# Sequence Changes in a Nanobody Directed at a Treponema BrnT Family Toxin

The surface considered here lies on a BrnT family toxin from Treponema, a relative of the ribonuclease toxins of bacterial toxin-antitoxin systems. The starting nanobody covered a mixed patch of it. One part was greasy: Phe35 at the end of a helix, Phe40 in the loop that follows, and Leu41 and Pro44 on the next strand. Another part was acidic, with Glu42 and Glu73 on neighboring strands close to Tyr55. A third lay on a distant stretch of helix, where Phe101, Ser104 and Tyr105 were exposed. The backbone at Phe35, Phe40 and Glu42 also offered polar groups for hydrogen bonding.

Target sequence: MTVFSSDDTCEWDSEKNLINIKKHHLSFETASKVFLDPLFLEIPDEEHSETEQRYQGFGNINGIAVVTVFYTERCSDGKERHRLISARGLDPQEKKAYDEFIKSYTGTN

Starting nanobody: QVQLQESGGGLVQPGGSLRLSCAASGSIDGIKNSGWYRQPPGKQREWVATIARHGYALYADSVKGRFAISRDNAKNTVYLQMNDLKPEDTAVYYCNALGRSGRSWGQGTQVTVSS

Here is the predicted structure of the unmutated complex.
Amino acid sequence: MTVFSSDDTCEWDSEKNLINIKKHHLSFETASKVFLDPLFLEIPDEEHSETEQRYQGFGNINGIAVVTVFYTERCSDGKERHRLISARGLDPQEKKAYDEFIKSYTGTN
Amino acid sequence: QVQLQESGGGLVQPGGSLRLSCAASGSIDGIKNSGWYRQPPGKQREWVATIARHGYALYADSVKGRFAISRDNAKNTVYLQMNDLKPEDTAVYYCNALGRSGRSWGQGTQVTVSS
């Protein structure tokens, strides 16, 4: 069943949200706030983009936790939304790459 | 709404260079990431490069060391410098922007690498 975020910018399947909470201890409600981060970084998820373009995003939630989200884009009823597929904390390789990205932001013009 | 306009495509010999431009207009203050994708003849669109607002750049493996993405904030323009071009770089190149108003794509510009 599709559920919409309170600010209507995201959507997700309610059963996938329950699975994500159980597996990653992170709700899609909480993870969706990552799109508010002005330093949000999106990269394409080419391995899973055979039928539609999928994306992986990285960002900080409320200045406290860095998360990654996997999503696609949907348009329904004239409203564009990010459809969340999964969300989790960063693994060590992702953390290293993200830290390099953040250093480049603070260390460049 | 953000509008994107590509330019700079054309016919070039192998080993040559081209510089693509992507000019942005409209609600540009909210753009977080910009990038380039390409669609080779008869194939699916593939990612080429991404640039964050502050200039951090990422590249697909197939173009690392040959292509450089950059931005000119004063002109609201993103560039793709393509060096050492190969026949397999032949494609329609699309620019893309993700911002507060959502995602926008340009119309595409043709790059043909042929002797």
């Amino acid at each position: 069943m599709t559920v919409f975020s309170s600010d209507d910018t995201c959507e997700w399947d309610s059963e996938k949200n329950l699975i994500n909470i159980k597996k990653h201890h992170l709700s899609f409600e909480t993870a969706s706030k990552v799109f508010l981060d002005p330093l949000f970084l999106e990269i394409p998820d080419e391995e899973h983009s055979e039928t539609e373009q999928r994306y992986q995003g990285f960002g900080n939630i409320n200045g406290i936790a860095v998360v990654t989200v996997f999503y696609t884009e949907r348009c329904s009823d004239g409203k564009e939304r990010h459809r969340l597929i999964s969300a989790r904390g960063l693994d060590p390789q992702e953390k290293k790459a993200y830290d390099e990205f953040i250093k480049s932001y603070t260390g460049t013009n | 709404q953000v509008q994107l306009q590509e330019s700079g495509g054309g016919l070039v010999q192998p080993g040559g260079s081209l510089r693509l431009s992507c000019a942005a207009s409209g609600s540009i203050d909210g753009i977080k990431n910009s990038g380039w994708y390409r669609q080779p003849p008869g194939k699916q669109r593939e990612w080429v490069a991404t640039i964050a607002r502050h200039g951090y750049a990422l590249y697909a493996d197939s173009v690392k060391g040959r292509f450089a993405i950059s931005r000119d904030n004063a002109k609201n323009t993103v560039y793709l410098q393509m060096n050492d071009l190969k026949p397999e770089d032949t494609a329609v190149y699309y620019c893309n922007a993700l911002g507060r108003s959502g995602r926008s794509w340009g119309q595409g510009t043709q790059v043909t690498v042929s002797s």

Residues were numbered sequentially along each chain, not by an antibody scheme. All structures were modelled, and the effect of each swap was judged from how a structure prediction model scored the interface; nothing was measured.

In the starting model, the nanobody's first loop (CDR1) placed Lys32 against Phe40 and Asn33 over Leu41, and both side chains hydrogen-bonded to target backbone. In the second loop (CDR2), Ala52, His54 and Tyr56 met the helix around Phe101. In the third (CDR3), Leu98 rested on Phe40 and Glu42, while Arg103 formed salt bridges with Glu42 and Glu73. The framework residues Tyr37 and Trp47 covered Pro44. Each round below began from the best design so far.

1. The first round combined three swaps: Thr50 to Val and Ala52 to Ser, both in CDR2, and Gly102 to Arg in CDR3. The combination was strongly disfavored by the calculation, and the starting design was kept. Ala52 had rested on the target's Phe101, Thr50 had only grazed Glu42 and Pro44, and Gly102 had made no steady contact. The model could not place the triple variant reliably, so its new contacts cannot be read. Nor can the loss be assigned to any one of the three swaps.

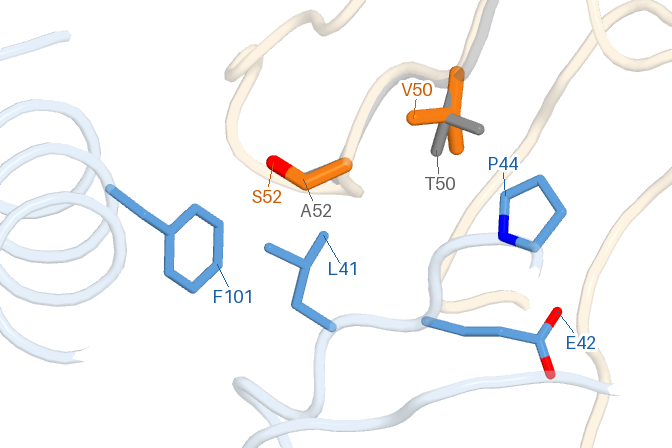
Close-up of Thr50 to Val and Ala52 to Ser, with the variant laid onto the earlier design's pose, near target residues Leu41, Glu42, Pro44 and Phe101; the old side chains are gray, the new ones orange and the target's residues blue. Each close-up shows one of several predicted models, with close polar atoms joined by dashes; the discussion ignores those that don't recur across predictions.

2. This round joined Ala52 to Asn in CDR2 with Arg100 to Lys and Gly102 to Ser in CDR3. The variant was superior by the score and became the best design so far. Asn52 lay lightly against the target's Leu39, Phe40, Leu41 and Phe101. Lys100 settled on Thr9, and its backbone hydrogen-bonded to His82, whereas Arg100 had made no steady contact. Ser102 came near Glu80. His54 exchanged its contacts with Phe101, Ser104 and the Tyr105 backbone for Leu39 and the backbone of Pro38. The gain may reflect this broader set of contacts, but the three swaps were not separated.

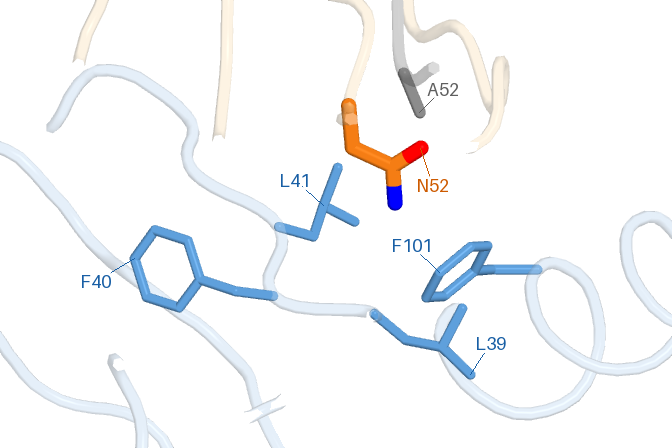
Close-up of Ala52 to Asn, with target residues Leu39, Phe40, Leu41 and Phe101.

3. Leu98 to Val, in CDR3, was tested alone. It underperformed by a wide margin in silico and was not carried forward. In the best design so far, Leu98 pressed against the target's His82. With valine, the complex was no longer modelled with confidence. Both side chains are apolar, so polarity does not separate them; the likelier inference is that the shorter valine filled the space less well.

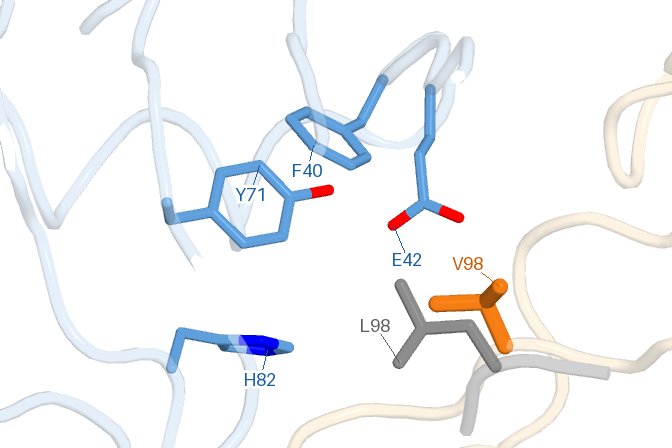
Close-up of Leu98 to Val, with target residues Phe40, Glu42, Tyr71 and His82.

4. Arg53 to Pro changed a CDR2 residue at the edge of the interface. The swap was inferior by the score, and the best design so far stood. Arg53 had only grazed the target's Pro38, and Pro53 did the same. Elsewhere the nanobody's Leu58 even gained a contact with Ile43. The listed contacts therefore do not explain the decline.

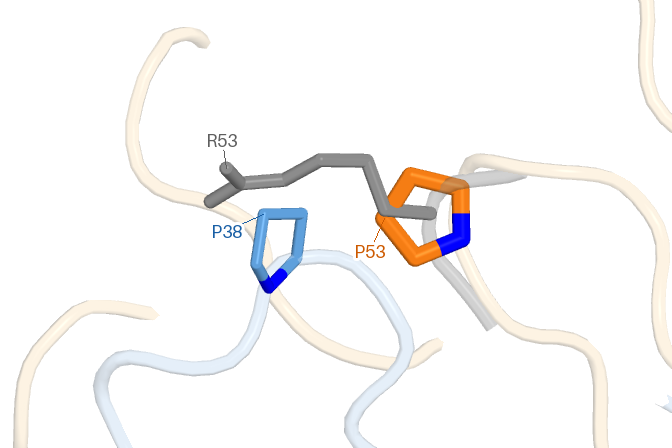
Close-up of Arg53 to Pro, with target residue Pro38.

5. Lys32 to Leu placed an apolar side chain in CDR1. It was strongly favored by the calculation and became the best design so far. Both lysine and leucine lay against the target's Phe35 and Phe40, so the partners stayed the same while the chemistry changed. Leucine carries no charge to bury beside two aromatic rings, which probably suited this spot better. Around it, Arg53 now rested on Pro38, and Leu98 moved from His82 to Phe40 and Glu42. In exchange, Asn33 lost its packing on Glu42, and His54 its hydrogen bond to the Pro38 backbone.

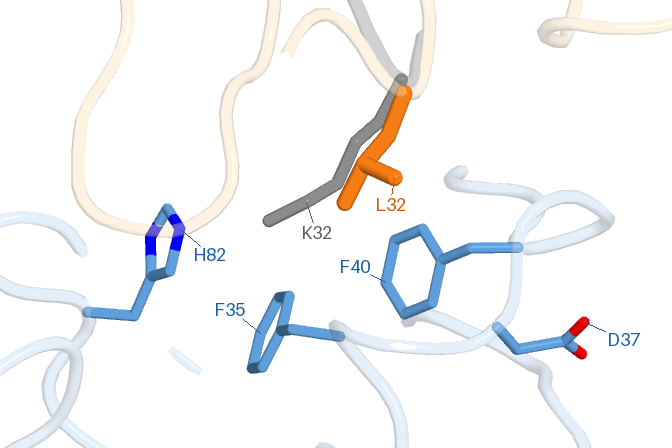
Close-up of Lys32 to Leu, with target residues Phe35, Asp37, Phe40 and His82.

6. Gly99 to Thr added a side chain in CDR3. The variant outperformed its parent in silico and was carried forward as the best design so far. Residue 99 hydrogen-bonded to the target's His82 through its own backbone both before and after, and the threonine side chain itself met nothing on the target. The visible change was next door, where Lys100 now lay on Thr9 and Phe35. Threonine may have helped indirectly by steadying the loop, since glycine is the more flexible residue, but the contacts alone do not prove it.

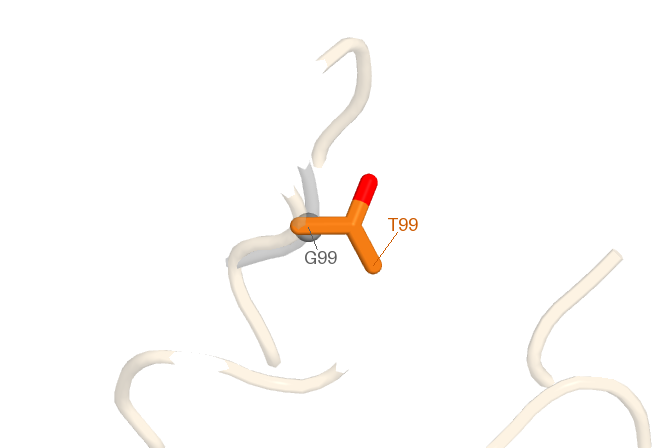
Close-up of Gly99 to Thr, where no target residue is close enough to be drawn.

7. Arg103 to Ser altered the charged CDR3 residue facing the acidic part of the target. By the score it was far inferior, so arginine stayed. Arg103 had formed salt bridges with Glu42 and Glu73, hydrogen-bonded to Tyr55 and packed on Tyr55 and Glu73. The serine variant had no reliable modelled pose. A short, neutral side chain cannot replace a positive charge between two glutamates, which probably accounts for much of the loss.

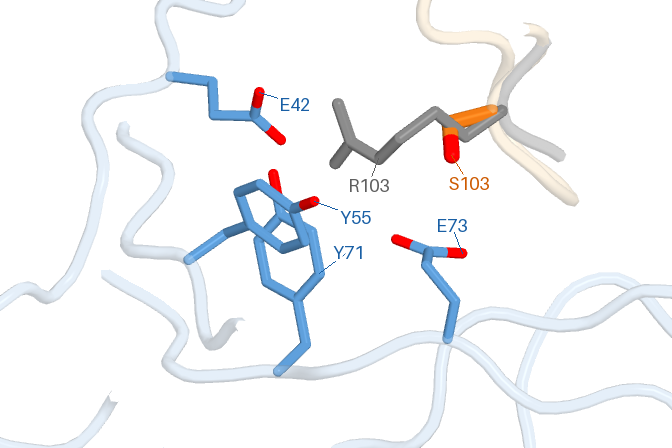
Close-up of Arg103 to Ser, with the variant laid onto the earlier design's pose, near target residues Glu42, Tyr55, Tyr71 and Glu73.

8. Three neighboring CDR3 residues changed together here: Thr99 to Val, Ser101 to Trp and Ser102 to His. The calculation disfavored the set heavily, and the best design so far was unchanged. Before the swaps, the backbones of Thr99 and Ser101 hydrogen-bonded to the target's His82, Ser101 also paired backbone to backbone with Arg81 and packed on Thr9, and Ser102 lay on Glu80. The variant could not be placed with confidence. Bulky tryptophan may have crowded this close contact, but the round does not isolate it.

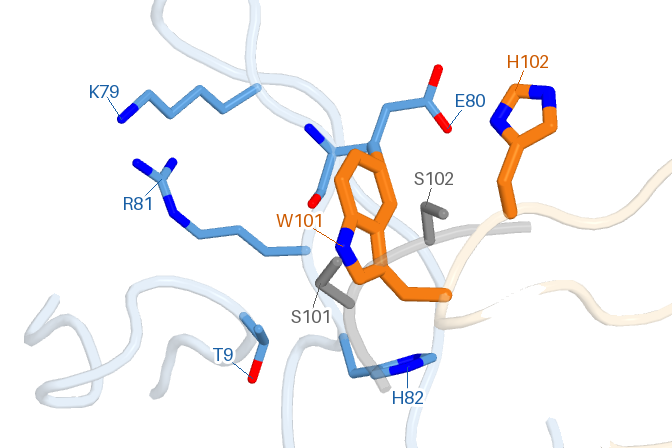
Close-up of Ser101 to Trp and Ser102 to His, with target residues Thr9, Lys79, Glu80, Arg81 and His82.

9. Ala57 to Thr was made in CDR2. The two designs were about level by the score, and alanine was retained. Neither residue had a steady contact with the target, which fits the lack of response. The nanobody's Asn52 did lose its packing on Leu41, yet this had no clear effect on the ranking.

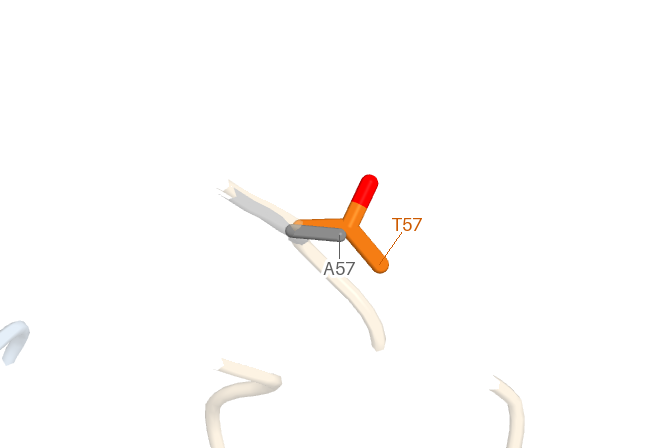
Close-up of Ala57 to Thr, where no target residue is close enough to be drawn.

10. Asn52 to Leu replaced a polar CDR2 side chain with an apolar one. The variant fell far behind in silico, and asparagine was kept. By this stage the Asn52 side chain hydrogen-bonded to the backbone of the target's Leu39 and packed on Leu41. Leu52 kept Leu41 and added Phe101, but it could not form the hydrogen bond. That loss is the likely reason, although contacts from Leu32 to Phe35, Asn33 to Phe40 and Arg53 to Pro38 also disappeared.

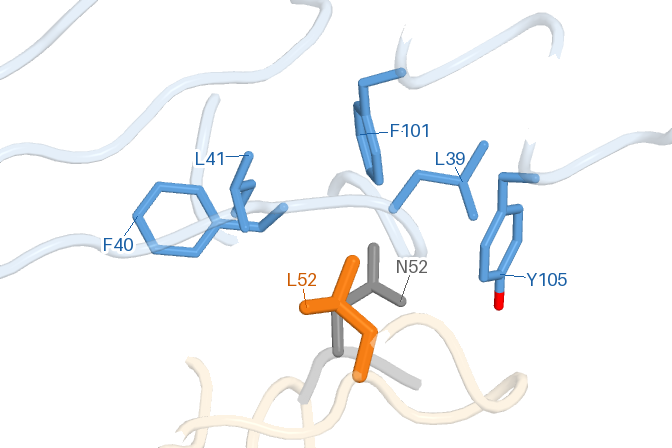
Close-up of Asn52 to Leu, with target residues Leu39, Phe40, Leu41, Phe101 and Tyr105.

11. This round paired Asn33 to Lys in CDR1 with Leu98 to Ile and Ser102 to His in CDR3. Together they were far inferior by the score, and none was adopted. The Asn33 side chain had hydrogen-bonded to the backbone of Phe40 and Glu42, Leu98 had packed on Phe40, Glu42 and His82, and Ser102 had rested on Glu80. No dependable pose emerged for the variant. All three sites touched the target, so the fault cannot be pinned to one.

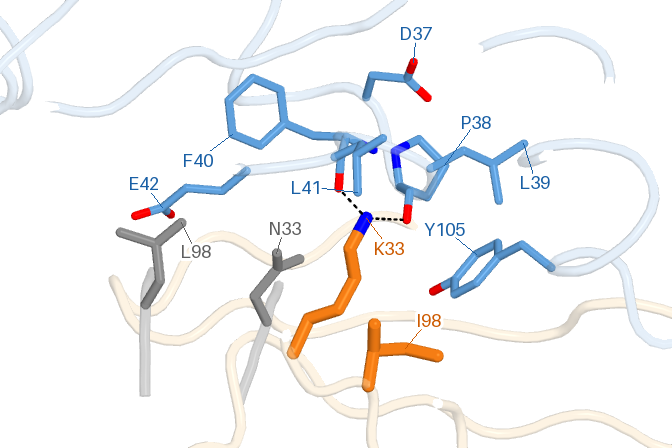
Close-up of Asn33 to Lys and Leu98 to Ile, with target residues Asp37, Pro38, Leu39, Phe40, Leu41, Glu42 and Tyr105.

12. Leu58 to Phe enlarged an apolar residue at the end of CDR2. It was strongly disfavored by the calculation, leaving leucine in place. Leu58 had packed on the target's Leu41; Phe58 packed on Leu41 and also on Ile43. The added contact came with a loss elsewhere, as Asn33 no longer packed on Phe40. The larger ring may have shifted its surroundings, though the contacts hardly account for so large a drop.

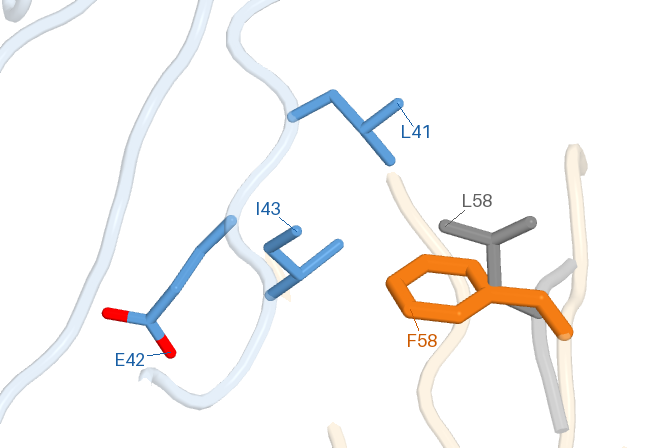
Close-up of Leu58 to Phe, with target residues Leu41, Glu42 and Ile43.

13. Asn52 to Phe tried an aromatic side chain in CDR2. It trailed the best design so far by a large margin in silico and was set aside. Phe52 packed on the target's Leu41 and Phe101, and Tyr37 and Tyr56 gained contacts with Gln53 and Ser104. However, the hydrogen bond from residue 52 to the Leu39 backbone was gone, as was Asn33's to the Phe40 backbone. Extra aromatic surface evidently did not make up for the lost polar contacts.

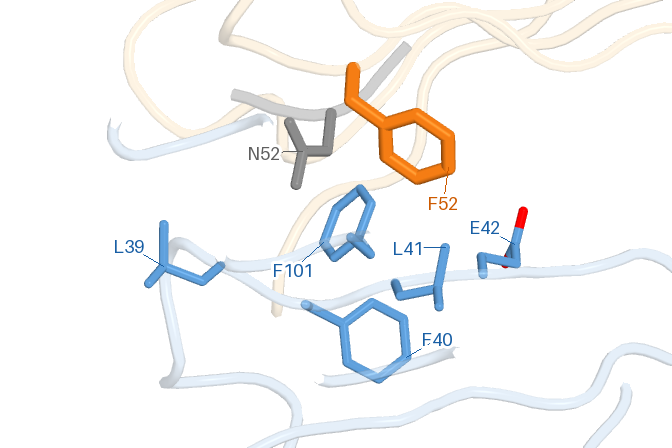
Close-up of Asn52 to Phe, with target residues Leu39, Phe40, Leu41, Glu42 and Phe101.

14. Asn52 to Asp kept the side chain's size almost unchanged but gave it a negative charge. By the score the variant was much inferior, and asparagine remained. Asp52 only brushed the target's Leu41, Phe101 and Tyr105, without the hydrogen bond to the Leu39 backbone. Leu32, Asn33 and Lys100 also lost contacts with Phe35, Phe40 and Thr9. Since size was nearly constant, the changed charge and hydrogen bonding probably mattered.

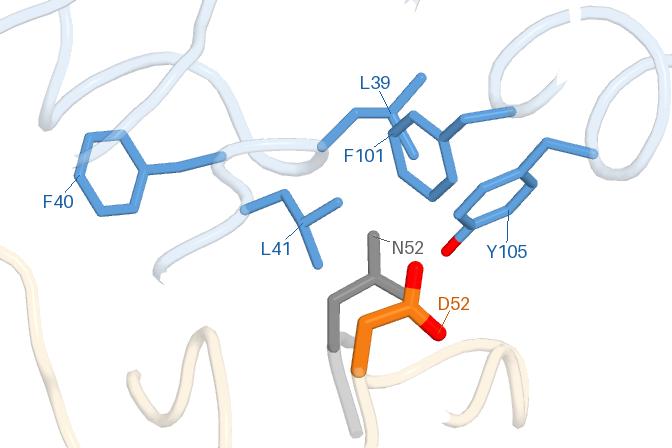
Close-up of Asn52 to Asp, with target residues Leu39, Phe40, Leu41, Phe101 and Tyr105.

15. Asn33 to Leu isolated a CDR1 position. The calculation ranked it far below the best design so far, which was retained. Leu33 packed on the target's Phe40, Leu41 and Glu42, a wider spread than asparagine had. Yet it could not hydrogen-bond to the backbone of Phe40 and Glu42 as Asn33 had, and this is the probable cost. Nearby, Leu32, Leu58 and Leu98 each lost a contact.

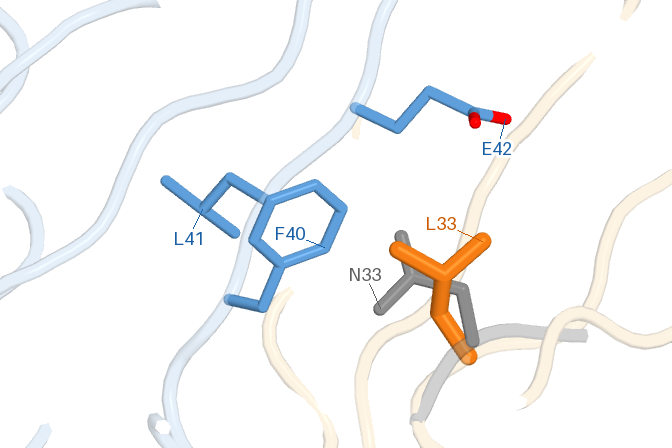
Close-up of Asn33 to Leu, with target residues Phe40, Leu41 and Glu42.

16. Arg53 to Asn and Gly55 to Tyr in CDR2 were combined with Arg103 to Val in CDR3. The trio underperformed severely in silico and was not kept. Arg53 had packed on the target's Pro38, Gly55 had lightly touched Tyr105, and Arg103 had held its salt bridges with Glu42 and Glu73. The model gave no trustworthy pose. Valine cannot form those salt bridges, a plausible contributor, but the other two swaps may have contributed too.

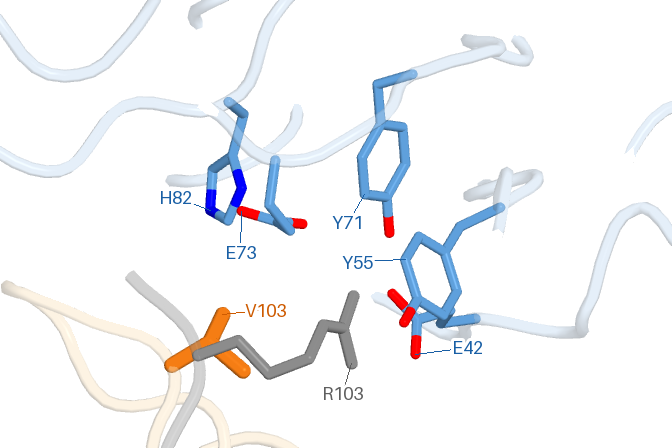
Close-up of Arg103 to Val, with the variant laid onto the earlier design's pose, near target residues Glu42, Tyr55, Tyr71, Glu73 and His82.

17. Gly55 to Leu in CDR2 was joined by Leu98 to Phe and Ser102 to Gly in CDR3. The combination was far inferior by the score, and the best design so far carried on. Leu98 had packed on the target's Phe40, Glu42 and His82, Ser102 on Glu80, and Gly55 had skimmed Tyr105. The variant's position on the target was too uncertain to interpret. Phenylalanine may have been too large for the site of Leu98, but no swap was tested separately.

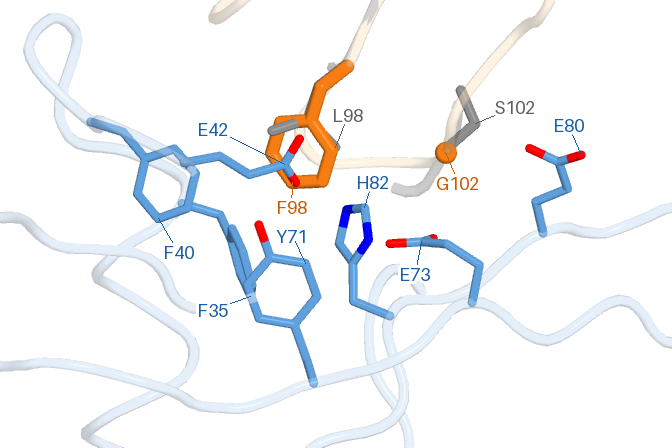
Close-up of Leu98 to Phe and Ser102 to Gly, with target residues Phe35, Phe40, Glu42, Tyr71, Glu73, Glu80 and His82.

18. Asn52 to Ser shortened the polar side chain in CDR2. It was heavily disfavored by the calculation, and asparagine stayed. Ser52 only skimmed the target's Leu41 and Phe101, and the hydrogen bond to the Leu39 backbone was missing. Although serine is polar, it is shorter, and probably did not reach. Contacts from Leu32 to Phe35, Asn33 to Phe40 and Lys100 to Thr9 were lost as well.

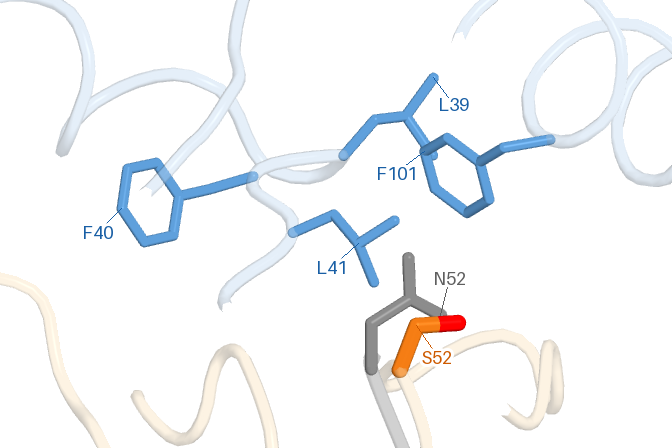
Close-up of Asn52 to Ser, with target residues Leu39, Phe40, Leu41 and Phe101.

19. Ser102 to Glu put an acidic side chain in CDR3. The swap was inferior by the score, and serine was kept. Both residues packed on the target's Glu80, but Glu102 brought a second negative charge close to it. Repulsion between like charges is the likely reason. The backbone pairing between the nanobody's Ser101 and the target's Arg81 was also lost.

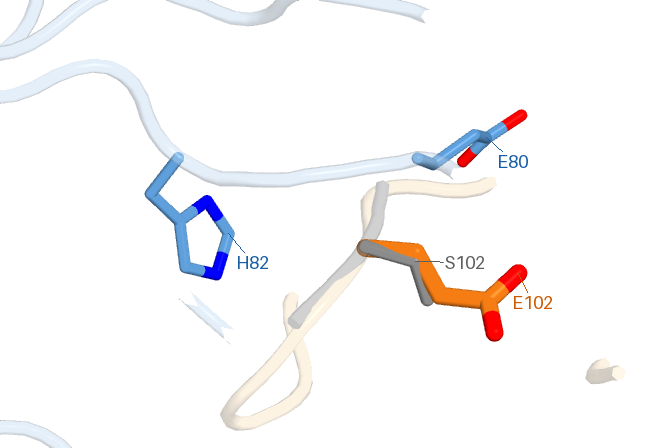
Close-up of Ser102 to Glu, with target residues Glu80 and His82.

The overall best was therefore the design reached in round 6, which differed from the start by Lys32 to Leu, Ala52 to Asn, Gly99 to Thr, Arg100 to Lys and Gly102 to Ser. It was far superior to the starting nanobody by the score, and its interface was modelled with confidence.

Final nanobody: QVQLQESGGGLVQPGGSLRLSCAASGSIDGILNSGWYRQPPGKQREWVATINRHGYALYADSVKGRFAISRDNAKNTVYLQMNDLKPEDTAVYYCNALTKSSRSWGQGTQVTVSS

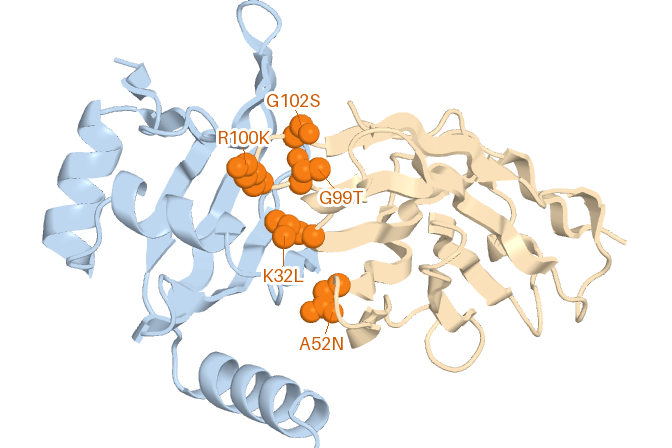
The whole final complex, with the target in pale blue, the binder in pale orange and the side chains that differ from the start shown as orange spheres.

Taken together, the predictions favored a binder that matched each part of this surface with a different chemistry. Against the target's Glu42 and Glu73, they favored a positive charge: Arg103 did not tolerate serine, and valine failed there in company. Against Phe35 and Phe40, they favored an apolar residue at position 32, where leucine surpassed lysine.

The exposed backbone called for side chains that could hydrogen-bond. Asn52 served Leu39, and leucine, phenylalanine, aspartate and serine all fell far short of it. Asn33 served Phe40 and Glu42; leucine was a poor substitute, and lysine failed only as part of a combination. At both positions, gaining greasy contact did not compensate for losing the polar one.

Leucine was favored at positions 98 and 58. Valine at 98 and phenylalanine at 58 were each much worse alone, while isoleucine and phenylalanine at 98 were tried only alongside other swaps. Along the CDR3 stretch facing Thr9 and His82, threonine was favored over glycine at position 99. Lys100 and Ser102 arrived together with Asn52, so their separate value is unknown. Near Glu80, the predictions advised against an acidic residue at 102. Arginine was preferred to proline at 53, for reasons the contacts did not show, and position 57 appeared indifferent to threonine.

For a new binder to this surface, the predictions thus favor keeping Arg103, Asn52, Asn33 and the leucines at 32, 58 and 98. They advise against trading hydrogen bonds for bulk, or placing negative charge beside the target's glutamates. Whether any of these designs binds remains to be tested.